Side-chain changes in a minibinder against a Wallemia VPS37 protein

The target is a VPS37 C-terminal domain-containing protein from Wallemia, possibly one domain of it: MTLLFQEFPELESLSRQDLEELLQSPSYLDAVYSTLPRTEALKKREELLMLSNEDLAKRNMELGETLMALRRDTQHSYDEATAAYTRWNEIEKQLKDIDHKTSTAFLTMRLKQAVSQQDDLSETIASDFISSANMDEYSDPKEQQQHIDTFVKEFKQMRKLYHKRNIWADKASHGDVIWQ

The starting design is a minibinder of 66 residues: SKKKLKKIEKLLKKIFFQIFKNPKNEKKGLKFYKRTARKNGLGPDIGEYLLFKFFIIYLIKYIKPS

Here is the predicted structure of the unmutated complex.
Amino acid sequence: MTLLFQEFPELESLSRQDLEELLQSPSYLDAVYSTLPRTEALKKREELLMLSNEDLAKRNMELGETLMALRRDTQHSYDEATAAYTRWNEIEKQLKDIDHKTSTAFLTMRLKQAVSQQDDLSETIASDFISSANMDEYSDPKEQQQHIDTFVKEFKQMRKLYHKRNIWADKASHGDVIWQ
Amino acid sequence: SKKKLKKIEKLLKKIFFQIFKNPKNEKKGLKFYKRTARKNGLGPDIGEYLLFKFFIIYLIKYIKPS
Repeated sequence: MTLLFQEFPELESLSRQDLEELLQSPSYLDAVYSTLPRTEALKKREELLMLSNEDLAKRNMELGETLMALRRDTQHSYDEATAAYTRWNEIEKQLKDIDHKTSTAFLTMRLKQAVSQQDDLSETIASDFISSANMDEYSDPKEQQQHIDTFVKEFKQMRKLYHKRNIWADKASHGDVIWQ
Repeated sequence: SKKKLKKIEKLLKKIFFQIFKNPKNEKKGLKFYKRTARKNGLGPDIGEYLLFKFFIIYLIKYIKPS
């Protein structure tokens, strides 16, 4: 009993008649209950909890908005990174193709230059030989003939090599050679 | 429903008056009252209002005779 009097001390001072009037009139009972300090404290606590819940809900909504903004920014950054990576791969491929074509074309040009220089050298050697043969400083016909035969053999070997190289140069110019 | 609330009220009234038949366990009995009210779906306000009402009935019947 003492615990309930501690909770509802206002009832201790009421007479039996007063208590009977409370029970007979529900609206009077409701009015008296609503005015109790305990009831007012419960109402204030409930109001504070409602305000606290509202504040937490507001903070959760603000946090949700911040999270959604961060997700959008992250997706945008990911899309930009993906596009940059794709562009890098395309540029790298184009660079490799350019390097390959340039290197192949340069090697083909150098081969053609070497073939042309060899052709010019053989013509110079033949002209020099003809000039020395026309001036003929040899008094022995047998030595002159050996000199001619030696030149003819060497010149034929030079022209054979020239024609082999010229065929290779021609094939390289038309892309018929696989470079390794 | 109103029918279900009246059944719950009768149950809580029975529990309330059983507490005062054994005064040694008043504190535990009041905890049981509040737990039973919560299990039957009553908010703390309705449970406390009924507790107030039952105490008035108890005072009339046992403490303040005419």

The site is largely helical and hydrophobic. Helices 1 and 2 of the binder meet the target's N-terminus at Met1, Leu3 and Leu4. Helix 3 lies along a surface formed by target Phe5, Phe8, Leu11, Leu19, Leu23, Leu29 and Tyr33. The target also presents charged side chains, including Glu7, Asp30, Arg38 and Glu46. All structures and outcomes described here are model predictions, not experimental results.

Variant 1. The change is Y49R; predicted binding to the target is preserved. Tyr49, in binder helix 3, rests against target Leu29, Asp30 and Tyr33, hydrogen bonds to Asp30, and makes a backbone hydrogen bond to Tyr33. Arginine keeps the backbone bond and the packing with Tyr33 and forms a salt bridge with Asp30, which may compensate for the lost ring. The starting design remains the best design so far.

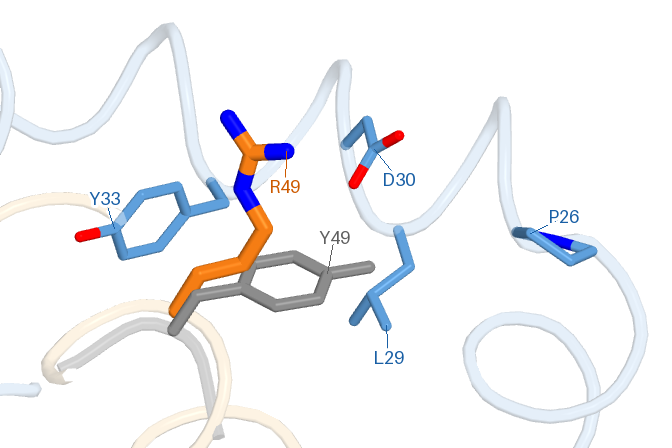
Y49R with target Pro26, Leu29, Asp30 and Tyr33, showing the old side chain in gray, the new one in orange and target residues in blue. The close-ups each come from a single predicted structure, whose polar contacts are dashed; some don't hold up in repeat predictions, and the text doesn't count them.

Variant 2. The model says K27W leaves the interface with the target intact. Lys27, in binder helix 2, lies against target Leu3, and tryptophan does the same. The large ring finds no additional partner, so the aliphatic part of lysine appears sufficient here. Lys27 stays.

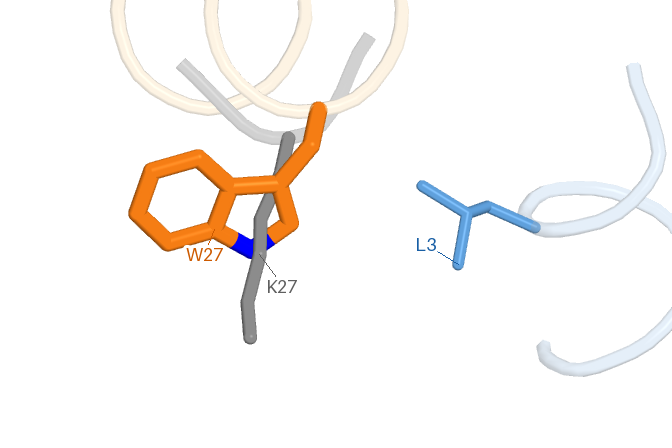
K27W beside target Leu3.

Variant 3. Applied to this binder, L30F is predicted to be neutral for binding. Leu30 of binder helix 2 touches both Leu3 and Leu4 of the target, whereas phenylalanine touches only Leu4. At the binder's tail, a backbone hydrogen bond from Pro65 to target Arg16 replaces the packing of Ser66 against that residue. The rearrangement brings no net advantage, and the change is set aside.

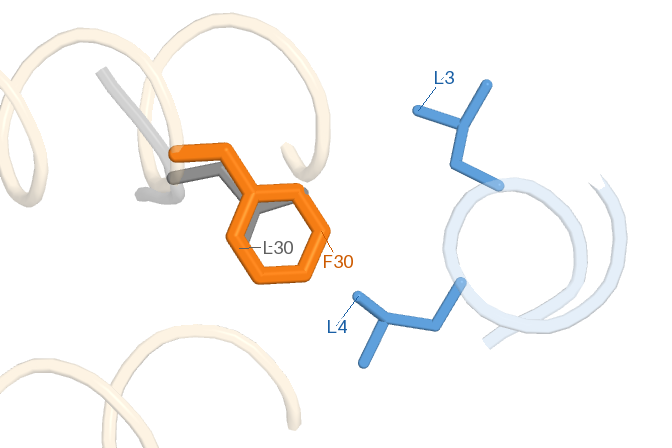
L30F with target Leu3 and Leu4.

Variant 4. The D45L form of the binder is predicted to grip the target more tightly. Asp45, in binder helix 3, places a negative charge close to target Glu46. Leucine removes that pairing, packs against target Leu42 and Lys43, and makes a backbone hydrogen bond to Tyr33. Binder Glu48 also gains contact with target Tyr33 and Leu42. Relief of repulsion and new nonpolar packing probably both help, although this variant cannot separate them. D45L is carried forward.

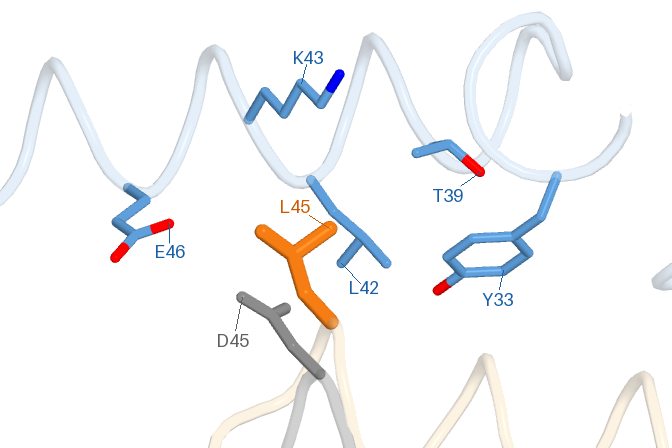
D45L among target Tyr33, Thr39, Leu42, Lys43 and Glu46.

Variant 5. Engineered into the best design so far, Y49V greatly loosens predicted binding. Valine still touches target Tyr33 but loses tyrosine's contacts with Leu29 and Asp30 and the backbone hydrogen bond to Tyr33. One turn away, binder Leu45 loses its own bond to Tyr33 and its packing against target Lys43. This spread suggests that the β-branched side chain disturbs how this part of helix 3 sits on the target. Tyr49 is retained.

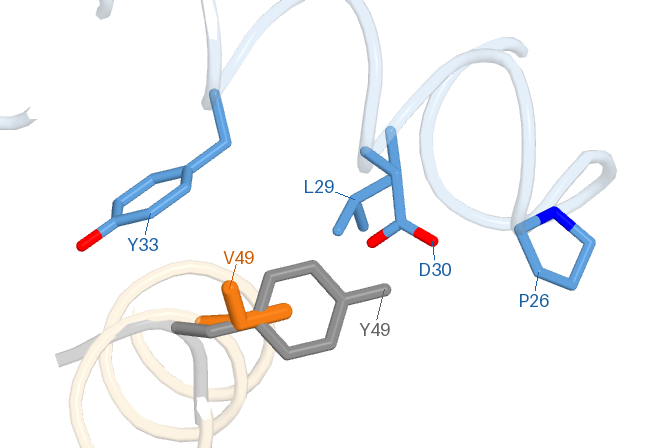
Y49V with target Pro26, Leu29, Asp30 and Tyr33.

Variant 6. The change is L51I; computed binding is maintained. Leu51 of binder helix 3 packs against target Leu4 and Phe8, which isoleucine only grazes, and binder Phe55 loses a contact with Phe8. The looser fit has no evident cost, suggesting some latitude at position 51. The design keeps leucine.

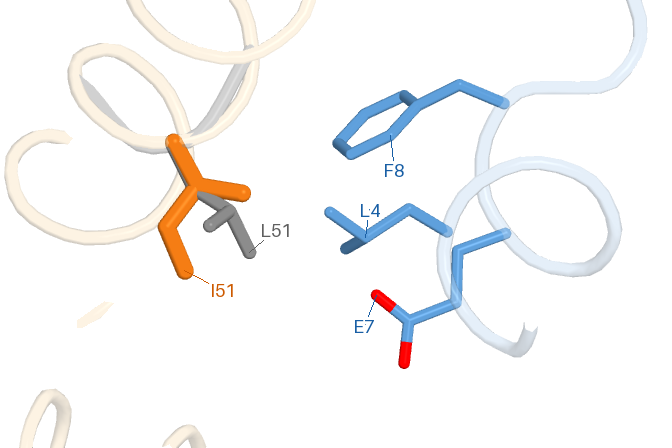
L51I near target Leu4, Glu7 and Phe8.

Variant 7. The model says Y49R, now made in the presence of Leu45, leaves the interface about as strong as before. Arginine again trades tyrosine's contacts with target Leu29 and Asp30 for a salt bridge to Asp30, while keeping both the packing and the backbone bond with Tyr33. Binder Ser66 loses contact with target Arg16 without apparent penalty. The change is not adopted.

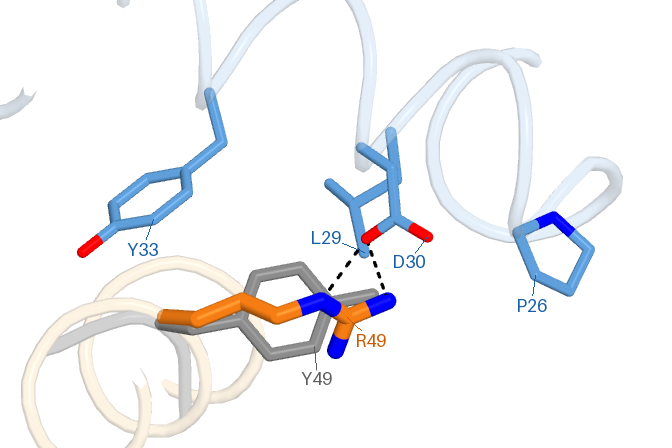
Y49R alongside target Pro26, Leu29, Asp30 and Tyr33.

Variant 8. Applied to the best design so far, F20A is predicted to be beneficial for binding. Phe20, in binder helix 1, lies against target Met1 and Leu4, while alanine makes no lasting contact. However, binder Glu26 gains hydrogen bonds to the backbone of target Thr2 and Leu4. A reasonable inference is that removing the bulky ring lets the target's N-terminus settle against Glu26. F20A is carried forward with D45L.

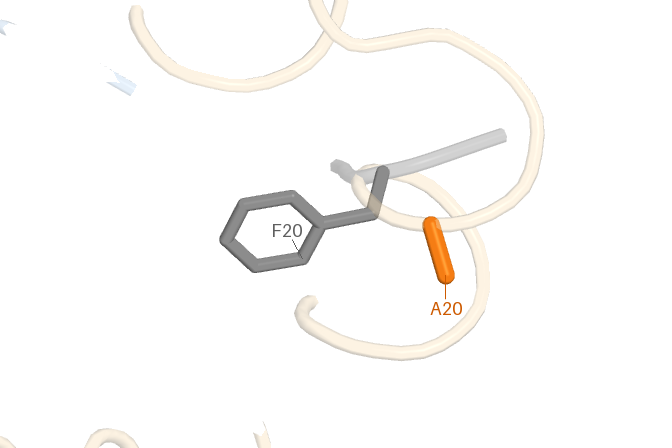
F20A, with the old binder superimposed on the new pose and no target residue near enough to draw.

Variant 9. The E26K form is expected to hold the target less tightly. Glu26, in binder helix 2, hydrogen bonds to the target backbone from Met1 through Leu4. A carboxylate suits the start of a helix, where backbone NH groups lack partners, and lysine cannot accept such bonds. It keeps only a contact with Leu3. Nearby, binder Lys27 and Leu30 lose their packing against target Leu3 and Leu4 respectively, and binder Lys34 loses a salt bridge to target Glu7. New contacts elsewhere evidently do not compensate, and Glu26 stays.

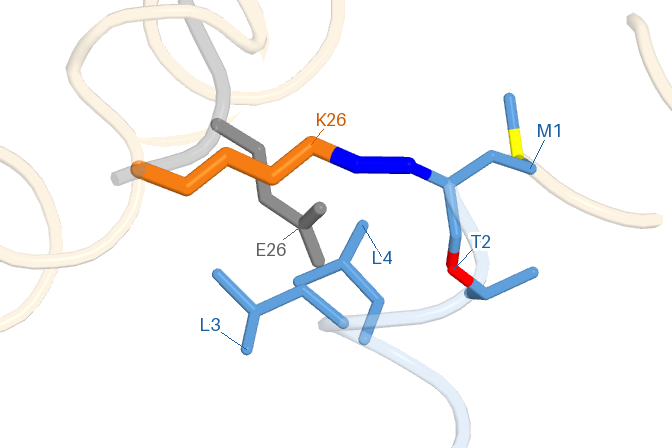
E26K with target Met1, Thr2, Leu3 and Leu4.

Variant 10. Introduced into the best design so far, L45M weakens modelled binding. Methionine keeps leucine's backbone bond to target Tyr33 and its packing against Leu42 and Lys43, and it also reaches Thr39. The contacts therefore do not explain the loss, though ordering a more flexible side chain may carry a cost. Leu45 is retained.

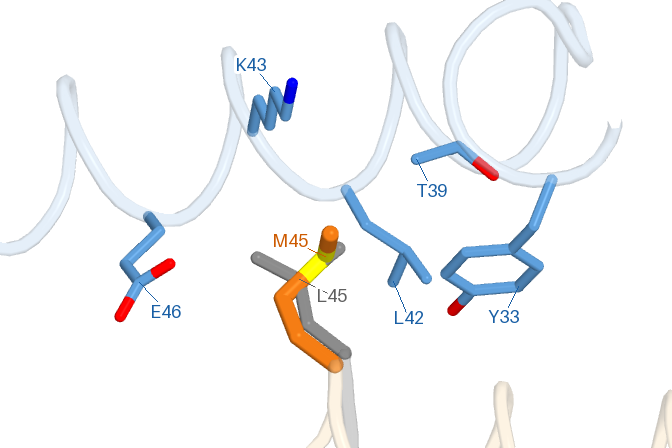
L45M among target Tyr33, Thr39, Leu42, Lys43 and Glu46.

Variant 11. The change is F55M; predicted binding is diminished. Phe55 of binder helix 3 sits against target Leu4, Phe5 and Leu11, and methionine touches the same residues. Since the partners are unchanged, the cause may be shape: a rigid aromatic ring could fill this hydrophobic patch better than a slender chain. Phe55 stays.

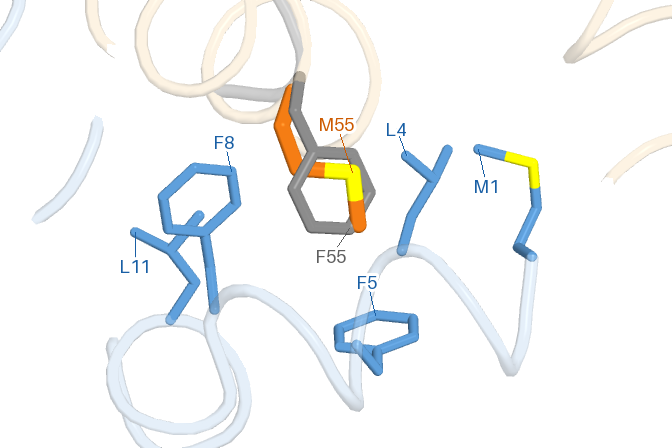
F55M with target Met1, Leu4, Phe5, Phe8 and Leu11.

Variant 12. The model says K34R strengthens the interface with the target. At this position in binder helix 2, both lysine and arginine form a salt bridge with target Glu7 and lie near the like charge of target Arg38. Binder Ile56 gains contact with target Leu22, but it also does so in the weaker E26K and F55M variants. The contacts thus offer no clear explanation, although the broad guanidinium group may pair with Glu7 in a better geometry. K34R joins F20A and D45L.

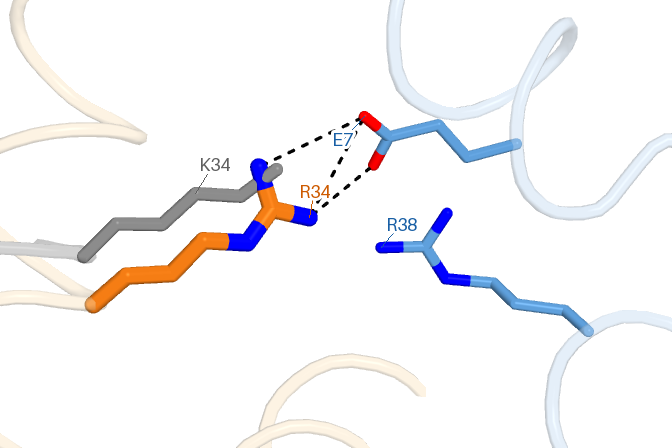
K34R with target Glu7 and Arg38.

Variant 13. In this binder, Y58F is predicted to be neutral for binding. Tyr58 of binder helix 3 rests against target Met1, as does phenylalanine, so the hydroxyl appears dispensable. Binder Glu26 gains a hydrogen bond to the Met1 backbone and a contact with target Leu4, while binder Phe16 loses touch with Met1. The best design so far is unchanged.

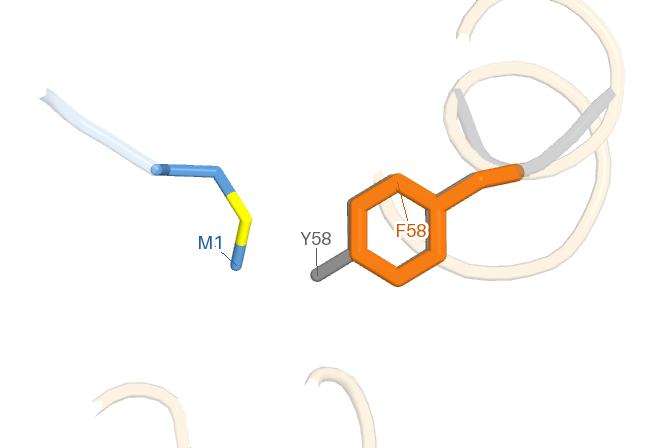
Y58F beside target Met1.

Variant 14. The A20Q form is computed to grip the target about as tightly. Binder Ala20 only brushes target Met1, and glutamine finds no consistent partner. Met1 gains contacts with binder Glu26 and Phe55 and loses its contact with Phe16. Position 20 apparently need not touch the target, and it tolerates a longer polar side chain. Alanine is kept.

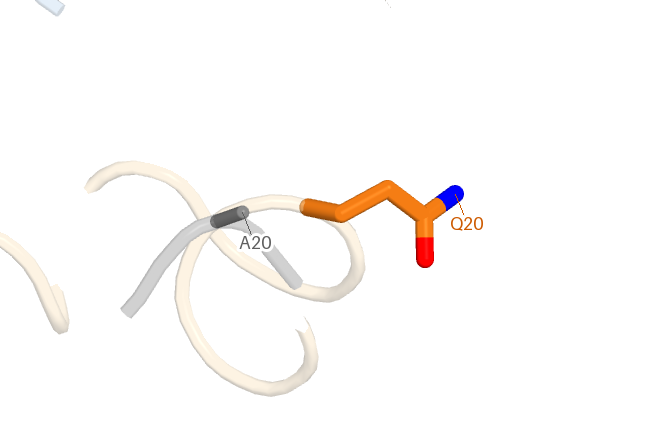
A20Q, with the old binder superimposed on the new pose and no target residue within drawing range.

Variant 15. Engineered into the best design so far, Y49G preserves predicted binding. Glycine gives up all of tyrosine's side-chain contacts but keeps the backbone hydrogen bond to target Tyr33. Binder Glu48 and Phe55 gain contacts with target Arg38 and Met1 respectively. Tyrosine, arginine and glycine all retain the backbone bond, and only valine loses it. Valine's large penalty therefore seems to reflect disturbed seating of the helix more than the missing ring, although glycine is tested with F20A and K34R present and valine without them. Tyr49 stays.

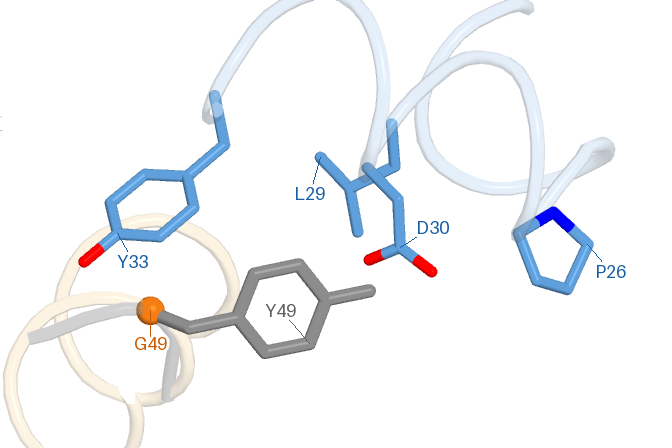
Y49G with target Pro26, Leu29, Asp30 and Tyr33.

The best design overall is F20A+K34R+D45L, which is predicted to bind far better than the starting design and has a confidently modelled interface. Its sequence is: SKKKLKKIEKLLKKIFFQIAKNPKNEKKGLKFYRRTARKNGLGPLIGEYLLFKFFIIYLIKYIKPS

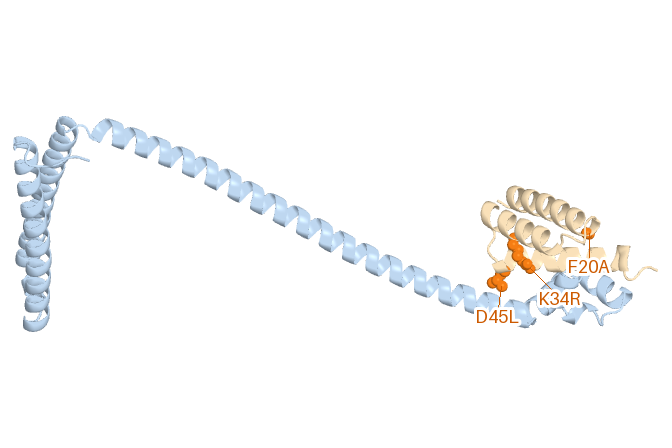
The whole final complex, with the target in pale blue, the binder in pale orange and the side chains changed by F20A+K34R+D45L as orange spheres.

Against this target, the predictions favor a long hydrophobic face on binder helix 3. Phe52, Phe55, Ile56, Leu59 and Ile60 cover the target's leucine-rich surface. Of these only Phe55 is varied, and its ring is preferred to methionine. At binder position 45, facing target Leu42 and Lys43 and close to Glu46, leucine is favored over both aspartate and methionine.

The favored polar anchors are binder Glu26, which accepts hydrogen bonds from the target's N-terminal backbone, and binder Arg34, which pairs with target Glu7. Binder position 20 does well with alanine or glutamine, and position 49 accepts the residues tried that keep its backbone bond to target Tyr33. Positions 27, 30, 51 and 58 each tolerate the one alternative tested. The predictions argue against giving the binder phenylalanine at 20, lysine at 26, a negative charge at 45, methionine at 45 or 55 and, most strongly, valine at 49.